Mutations of an antibody Fv against a DUF1934 protein

The target was a DUF1934 domain-containing protein from Bacillaceae: MNGHEAGIPVRLMMETVIENGQQRDVHKATAPGIIYRKKDATFLKYTEVIEEAGSVNNVIKITNEGIVILRGGSVSMRQKFLIGQTTEGMYDTPYGQLWMETTTHKMNFRYNQQRNEGDLLLRYNLVLQGEDTGTFTIKMNFQEA

The starting Fv, numbered sequentially along each chain, was: VH: QVQLQESGPGLVKPSETLSLTCTVSGFSVSNYDLHWVRQAPGKGLEWLGVIIPGGPTFYNTPFTSRLTISVDTSKNQFSLKLSSVTAADTAVYYCARADNYIILHWGQGTLVTVSS VL: EIVLTQSPDFQSVTPKEKVTITCRASQSVEDKLHWYQQKPDQSPKLLIKHASTRLSGIPSRFSGSGSGTDFTLTINSLEAEDAATYYCQQLYGSPLTFGQGTKLEIK

Computed backbone of the complex, before any changes:
């Protein structure tokens, strides 16, 4: 039995809603991923495949204190979420480096370890280089593959 | 089904502002990196700049004081304004969409002539 | 600014010949070098991304190689429809830049 350290394959279903003024955009995706626990943290890893443009690797670290999202590939992004707080992050792109400010409005993670399933909810406002890019709501559901 | 189409005046007088619009279909302008690239007659491709989701822009150095790229989400369009034009700004102008920093989708291009 | 210098500027070639186009960067761009084909009166078309990855639908006679500063686009058996101008482009750092272009004509 190697589920804790080696990770457990999961299927993720993801929805991101972006609201900016009266504009509302919805993005849906599914991806294979891996969930594992290490010490006091739960890690959810998955890769997004973008047609003809390659892939983006994602690592979500969930702790009692907050959530950190790391995205890698053509970019390097680190985004920290602390409920009710504004946190700073970094987003390195080929066009240039952008500093990020994330204000977390809602953050909820549920994980049934016996069934290896659960969900994640994040709602936050994002400012990039001083530009308010809108309010993001991320919902993820995962279940053992 | 991703499509981009440039539109605007084909002739602009020196010292005036060149203004172009890119109308897109099959995607929302608010969700992708959107580029302008130009090509002077008989010459190579020259990158002008990009606008990314949420509004930040990056411009090629010679254009930072004259170039504005913006989006109009209600019309699903993005635009280019280039002020104080000269004959050196005569070119075919392309709008384009990048996916994960790969420019894959191009408009047909539109010729703009700056004539004194 | 990262300058991309292509060689040659122009080449007249016969069908079935092997064609080699080089692109040299003024500093390392790792593998963030892409190749575009532009036929007369058309928009550029991406052929190869990240130095060597051919896009779907691009004929296998096109290949790319290199990393860092020295890159090569190869057409192993030229077809008549390959007459075009070819550009390398870097996406490693701002500003994004293109090479000056290589025009291929068919004899």
């Amino acid at each position: 039995m190697n589920g804790h350290e080696a990770g457990i394959p999961v299927r993720l279903m993801m929805e991101t809603v972006i609201e900016n003024g009266q504009q509302r955009d919805v993005h849906k995706a599914t991806a294979p991923g891996i969930i594992y626990r290490k010490k006091d943290a739960t890690f959810l890893k998955y890769t997004e495949v973008i047609e003809e443009a390659g892939s983006v690797n994602n690592v979500i670290k969930i702790t009692n204190e907050g959530i950190v999202i790391l995205r890698g590939g053509s970019v390097s992004m680190r985004q920290k979420f602390l409920i009710g707080q504004t946190t700073e992050g970094m987003y390195d792109t080929p066009y240039g480096q952008l500093w990020m400010e994330t204000t977390t409005h809602k953050m909820n993670f549920r994980y049934n370890q016996q069934r290896n399933e659960g969900d994640l909810l994040l709602r936050y406002n994002l400012v990039l280089q001083g530009e308010d890019t809108g309010t993001f709501t991320i919902k993820m559901n995962f279940q053992e593959a | 089904q991703v499509q981009l189409q440039e539109s605007g005046p084909g002739l602009v007088k020196p010292s005036e502002t060149l203004s172009l619009t890119c109308t897109v279909s099959g995607f929302s302008v608010s969700n992708y990196d959107l580029h302008w690239v130009r090509q002077a007659p008989g010459k190579g491709l020259e990158w002008l700049g990009v606008i990314i989701p949420g509004g930040p822009t990056f411009y090629n150095t010679p254009f930072t004081s004259r170039l504005t790229i913006s989006v109009d989400t209600s019309k699903n369009q993005f635009s280019l304004k280039l002020s104080s034009v000269t004959a050196a700004d005569t070119a075919v102008y392309y709008c384009a969409r990048a996916d994960n920093y790969i420019i894959l989708h191009w408009g047909q291009g539109t010729l703009v002539t700056v004539s004194s | 600014e990262i300058v991309l210098t292509q060689s040659p500027d122009f080449q007249s070639v016969t069908p079935k010949e092997k064609v080699t186009i080089t692109c040299r960067a003024s500093q390392s761009v790792e593998d963030k070098l892409h190749w575009y084909q532009q036929k007369p009166d058309q928009s550029p078309k991406l052929l190869i991304k990240h130095a060597s990855t051919r896009l779907s639908g691009i004929p296998s006679r096109f290949s790319g190689s290199g990393s860092g500063t020295d890159f090569t686009l190869t057409i192993n058996s030229l077809e008549a429809e390959d007459a075009a101008t070819y550009y390398c482009q870097q996406l490693y750092g701002s500003p994004l830049t293109f090479g000056q272009g290589t025009k291929l004509e068919i004899k």

All structures and changes in binding came from computation, not measurement.

The first mutant combined heavy D33M and light S94W. Both original residues hydrogen-bonded to target Tyr95, and the serine also bonded to target Pro94, backbone to backbone. Predicted affinity decreased sharply from that of the parent, the best design so far. No reliable pose emerged, possibly because larger side chains crowded this target loop.

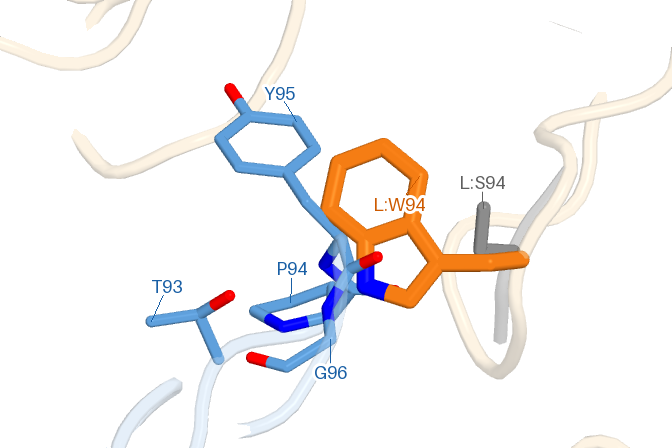
Light S94W overlaid on the parent's pose near target Pro94 and Tyr95, with the old side chain gray, the new orange and the target blue. Dashes in these pictures mark polar contacts in a single prediction; the description keeps to bonds found in a majority of the models.

Heavy I52P and D99R replaced an isoleucine lying against target Tyr95 and Leu98 and an aspartate grazing target Ile50, Glu51 and Ala53. With both in place, predicted binding fell. Neither new residue held a steady contact, and contacts with target Gln23, Asp25 and His27 disappeared, suggesting that the binder had shifted.

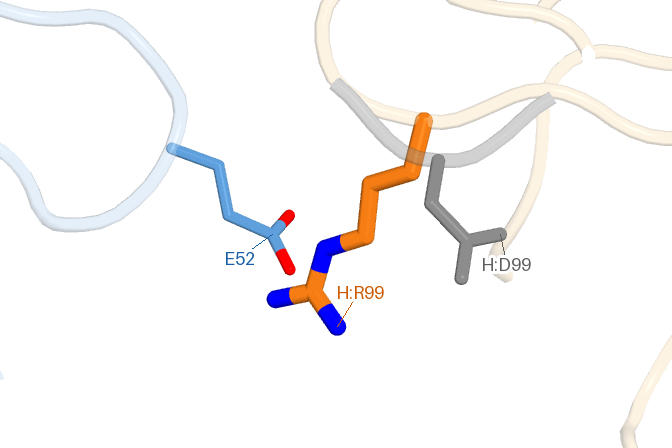
Heavy D99R near target Glu52, with the parent overlaid on the mutant's pose.

Heavy P56V and L104I altered a proline touching target Leu98 and Leu128 and a leucine touching target Glu52. In predicted binding, this mutant was essentially unchanged. The valine additionally reached target Gln129, perhaps offsetting the isoleucine's disengagement and lost packing on target His27 and Ala53.

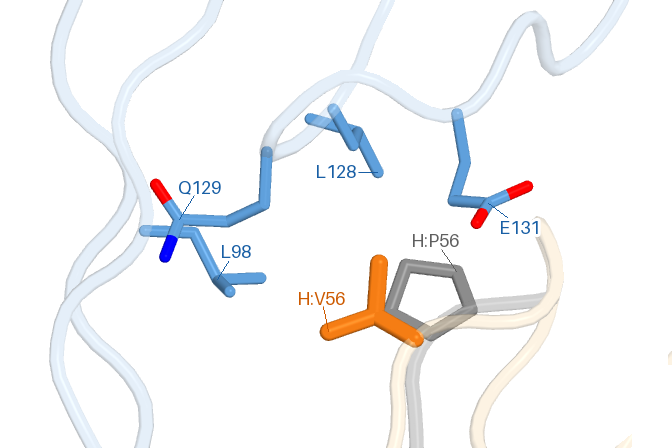
Heavy P56V beside target Leu98, Leu128 and Gln129.

Heavy N31R and Y101W changed an asparagine resting on target His27 and a tyrosine set against target Ser74, Val75 and Thr93 to Tyr95. Relative to the parent, they gave a roughly equivalent predicted binder. The tryptophan kept the same partners, and the arginine hydrogen-bonded to target His27. Gains and losses around target Glu52 and Ala53 may have evened out the result.

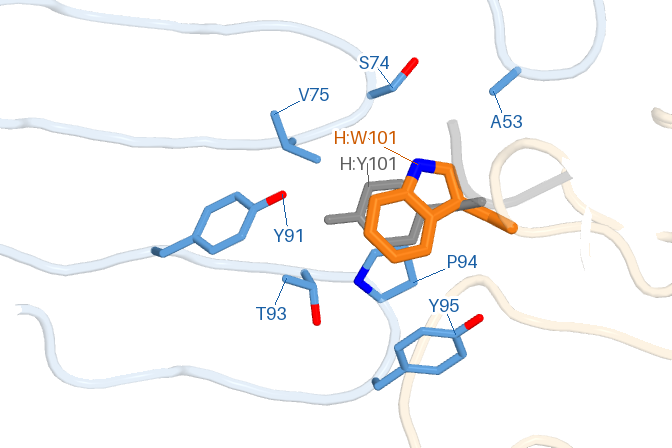
Heavy Y101W beside target Ser74, Val75, Pro94 and Tyr95.

Heavy Y101H changed that tyrosine again, alongside heavy V50W at a valine touching target Tyr95. Computed affinity decreased greatly against the parent's. The complex could not be modelled with confidence; the tryptophan may have been too bulky, or the histidine too polar.

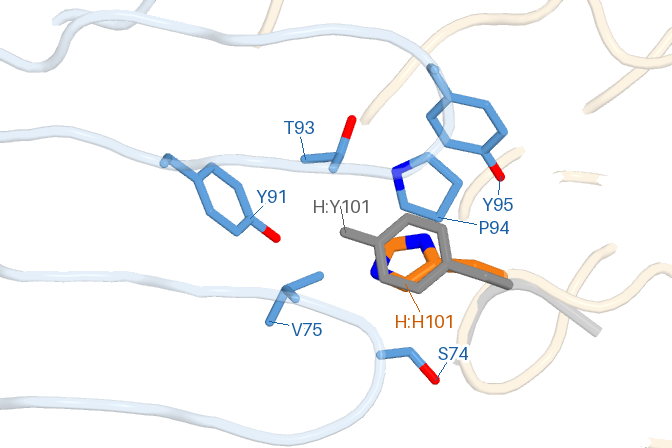
Heavy Y101H overlaid on the parent's pose near target Val75, Pro94 and Tyr95.

Heavy N31K replaced the asparagine on target His27, and light Y92L a tyrosine skimming target Pro94. With these mutations, modelled binding stayed about level. The lysine lay against target Asp25 and hydrogen-bonded to the backbone of target Val26, apparently an even trade, while the leucine remained peripheral.

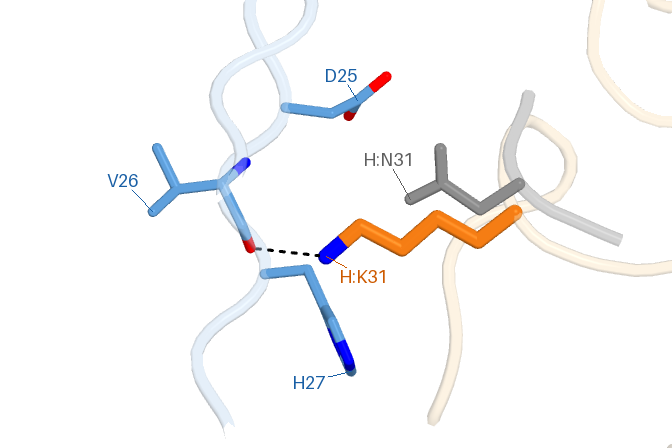
Heavy N31K beside target Asp25, Val26 and His27.

Heavy P56V, at the proline on target Leu98 and Leu128, was next paired with light L55F, at a leucine just reaching target Glu52. The mutant's expected binding was little changed. The valine kept the proline's partners. The phenylalanine packed against target Glu52, but heavy Leu104 and light Ser56 released that residue, probably cancelling any benefit.

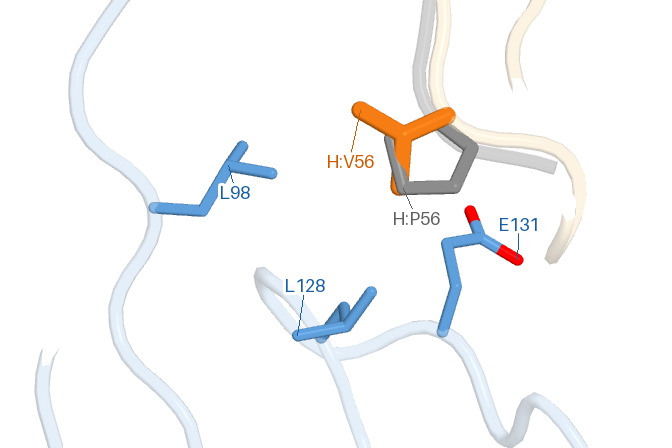
Heavy P56V beside target Leu98, Leu128 and Glu131.

Heavy N31H and V50W replaced residues touching target His27 and Tyr95, respectively. They made the Fv a far poorer predicted binder than the parent, with no dependable pose. Both mutants containing V50W had fared alike, which suggested crowding at target Tyr95, although that mutation was never tested alone.

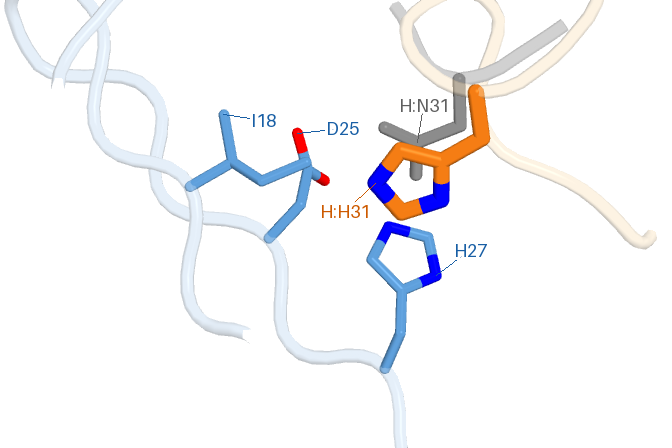
Heavy N31H overlaid on the parent's pose near target Ile18, Asp25 and His27.

Heavy F58Y and L104Y replaced a phenylalanine on target Tyr95, Gly96 and Leu98 and the leucine on target Glu52. Predicted affinity decreased from the parent's level. Heavy Tyr58 added a hydrogen bond to the backbone of target Gln97, but heavy Tyr104 found no stable partner. Lost contacts with target Gln23, Asp25 and His27 may have outweighed the gains, which included a salt bridge from light Lys49 to target Glu52.

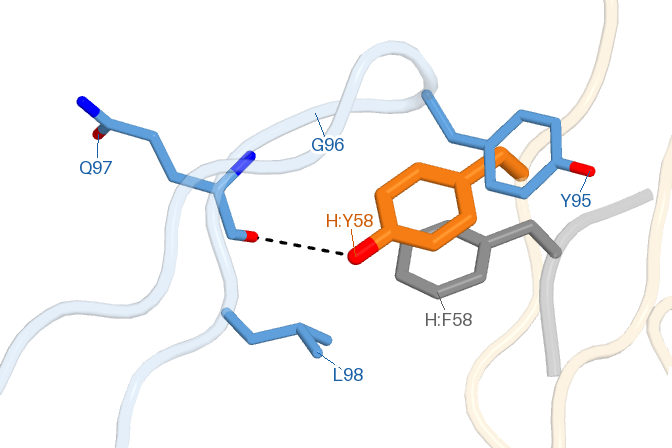
Heavy F58Y beside target Tyr95, Gly96, Gln97 and Leu98.

Heavy N31S and N100L removed two asparagines, the first touching target His27, the second touching target Ile50 and hydrogen-bonding to the backbone of target Ala53. With both in place, predicted binding rose, and this mutant became the parent. The leucine spread across target Ile50, Ala53 to Val56, and Ser74, whereas the serine made little contact. Covering this largely nonpolar patch probably repaid the lost hydrogen bond, though the mutations were not separated.

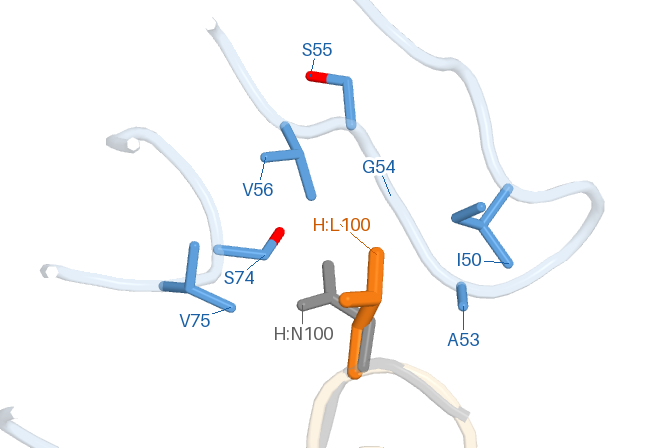
Heavy N100L beside target Ile50, Ala53, Val56 and Ser74.

In the new parent, heavy S31K and light Y92I changed residues that only brushed the target, the serine at Asp25 and His27 and the tyrosine at Pro94. In computed binding, the mutant was about the same. The lysine settled against target Asp25 and the isoleucine stayed marginal, suggesting that neither position contributed much.

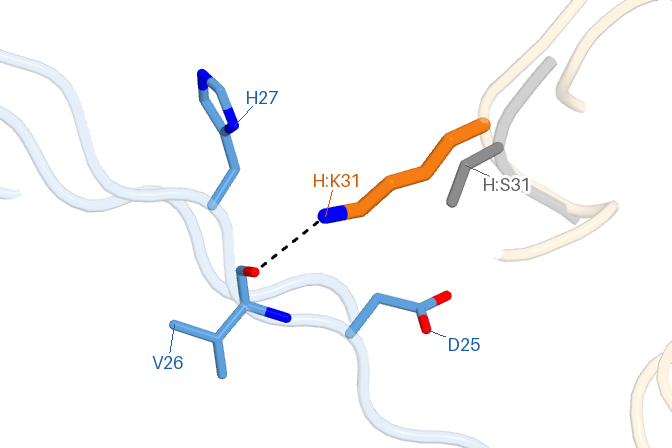
Heavy S31K beside target Asp25, Val26 and His27.

Heavy D99I replaced the aspartate grazing target Ile50 and Ala53, and light K49Y a framework lysine hydrogen-bonded to the backbone of target Glu52 and Ala53. The pair produced a predicted binder comparable to the parent. The isoleucine met target Ala53 and the tyrosine target Glu52, so packing may have compensated for the lost hydrogen bonds.

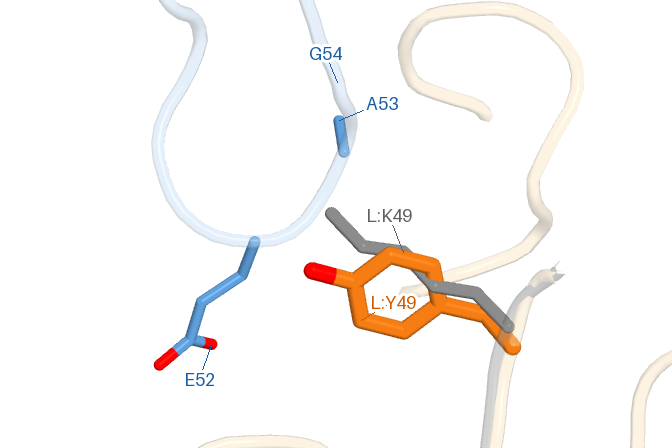
Light K49Y beside target Glu52, Ala53 and Gly54.

Heavy F58Y, at the ring on target Tyr95, Gly96 and Leu98, was combined with heavy L100S, at the leucine covering the patch around target Ile50 and Val56. Modelled affinity decreased steeply from the parent's. The serine touched only target Ala53, the tyrosine missed target Leu98, and hydrogen bonds to target Asp25, Glu52 and Tyr91 vanished. Uncovering the patch was a plausible cause, but F58Y had also appeared in an earlier setback.

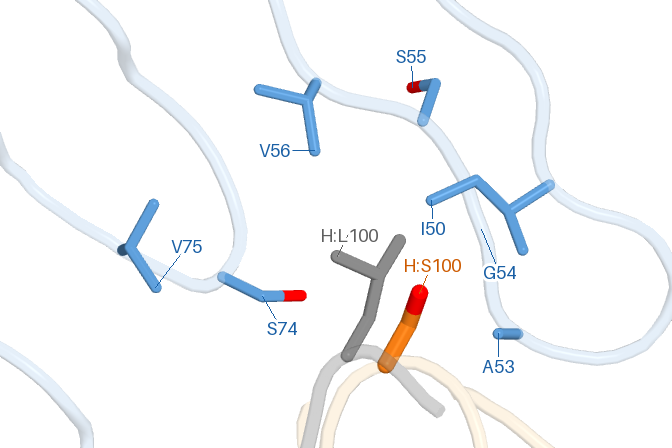
Heavy L100S beside target Ile50, Ala53, Val56 and Ser74.

Heavy I52L and Y101F changed the isoleucine on target Tyr95 and Leu98 and the tyrosine beside target Val75 and Pro94, which in this parent also hydrogen-bonded to target Tyr91. With these mutations, computed binding rose, and both were carried forward. The leucine kept only target Tyr95, and the phenylalanine retained the ring's packing without the hydrogen bond. The site may prefer a less polar ring, but the contacts did not explain the gain.

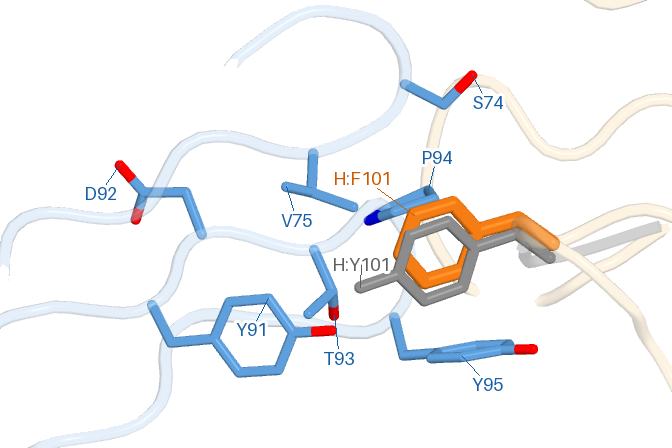
Heavy Y101F beside target Val75, Tyr91, Pro94 and Tyr95.

Heavy D33W replaced the aspartate hydrogen-bonded to target Tyr95, and light L91S a leucine against target Pro94 and Tyr95. The mutant's predicted binding was severely impaired, and its pose was uncertain. As with heavy D33M, a polar partner of target Tyr95 had been removed, though in both cases the accompanying mutation could have been responsible.

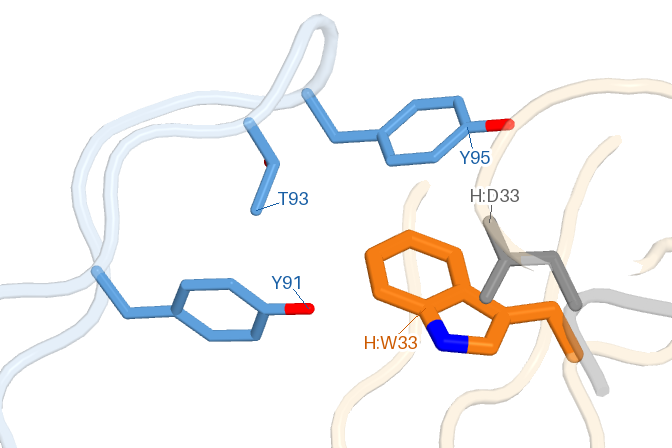
Heavy D33W near target Tyr91, Thr93 and Tyr95.

Heavy P56V, at the proline on target Leu98 and Leu128, was joined by light S94I, at the serine touching target Tyr95 and backbone-bonded to target Pro94. Relative to the parent, they made a better predicted binder and were retained. The isoleucine preserved those contacts, while the valine moved to target Gln129 and Glu131. Heavy Ser28 took over the hydrogen bond to target Asp25, heavy Ser30 engaged target Asn20 and Gln23, and heavy His35 left target Tyr95. Since earlier P56V mutants were neutral, the gain may have reflected the isoleucine or this repositioning.

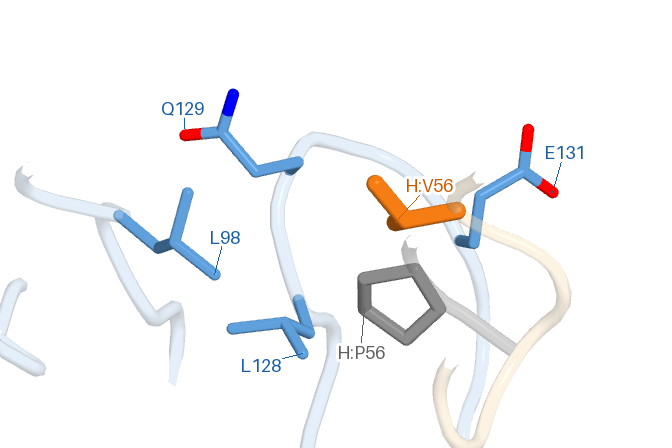
Heavy P56V beside target Leu98, Leu128, Gln129 and Glu131.

The best design carried heavy N31S, I52L, P56V, N100L and Y101F with light S94I. It had a confidently modelled interface and was predicted to bind far better than the starting Fv: VH: QVQLQESGPGLVKPSETLSLTCTVSGFSVSSYDLHWVRQAPGKGLEWLGVILPGGVTFYNTPFTSRLTISVDTSKNQFSLKLSSVTAADTAVYYCARADLFIILHWGQGTLVTVSS VL: EIVLTQSPDFQSVTPKEKVTITCRASQSVEDKLHWYQQKPDQSPKLLIKHASTRLSGIPSRFSGSGSGTDFTLTINSLEAEDAATYYCQQLYGIPLTFGQGTKLEIK

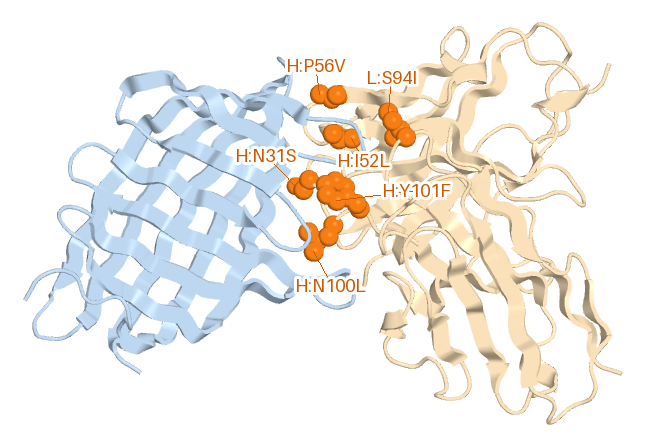
The final complex, with the target pale blue, the binder pale orange and side chains that differ from the start as orange spheres.

Overall, the predictions favored a close fit around target Pro94 and Tyr95: a hydrogen-bonding aspartate at heavy 33, aliphatic residues at heavy 50 and 52 and light 91 and 94, and phenylalanines at heavy 58 and 101. They also favored leucine over small polar residues at heavy 100, facing target Ile50, Ala53 and Val56. At the edges, serines in the first heavy-chain loop bonded to target Gln23 and Asp25, and light Lys49 and Ser56 held target Glu52, while heavy 31 and light 92 tolerated varied side chains. Although mutations were only tested in pairs, the predictions argued most strongly against bulky replacements at heavy 33 and 50. They also cast doubt on heavy Pro52, Tyr58, Arg99 and Tyr104 and on light Ser91 and Trp94.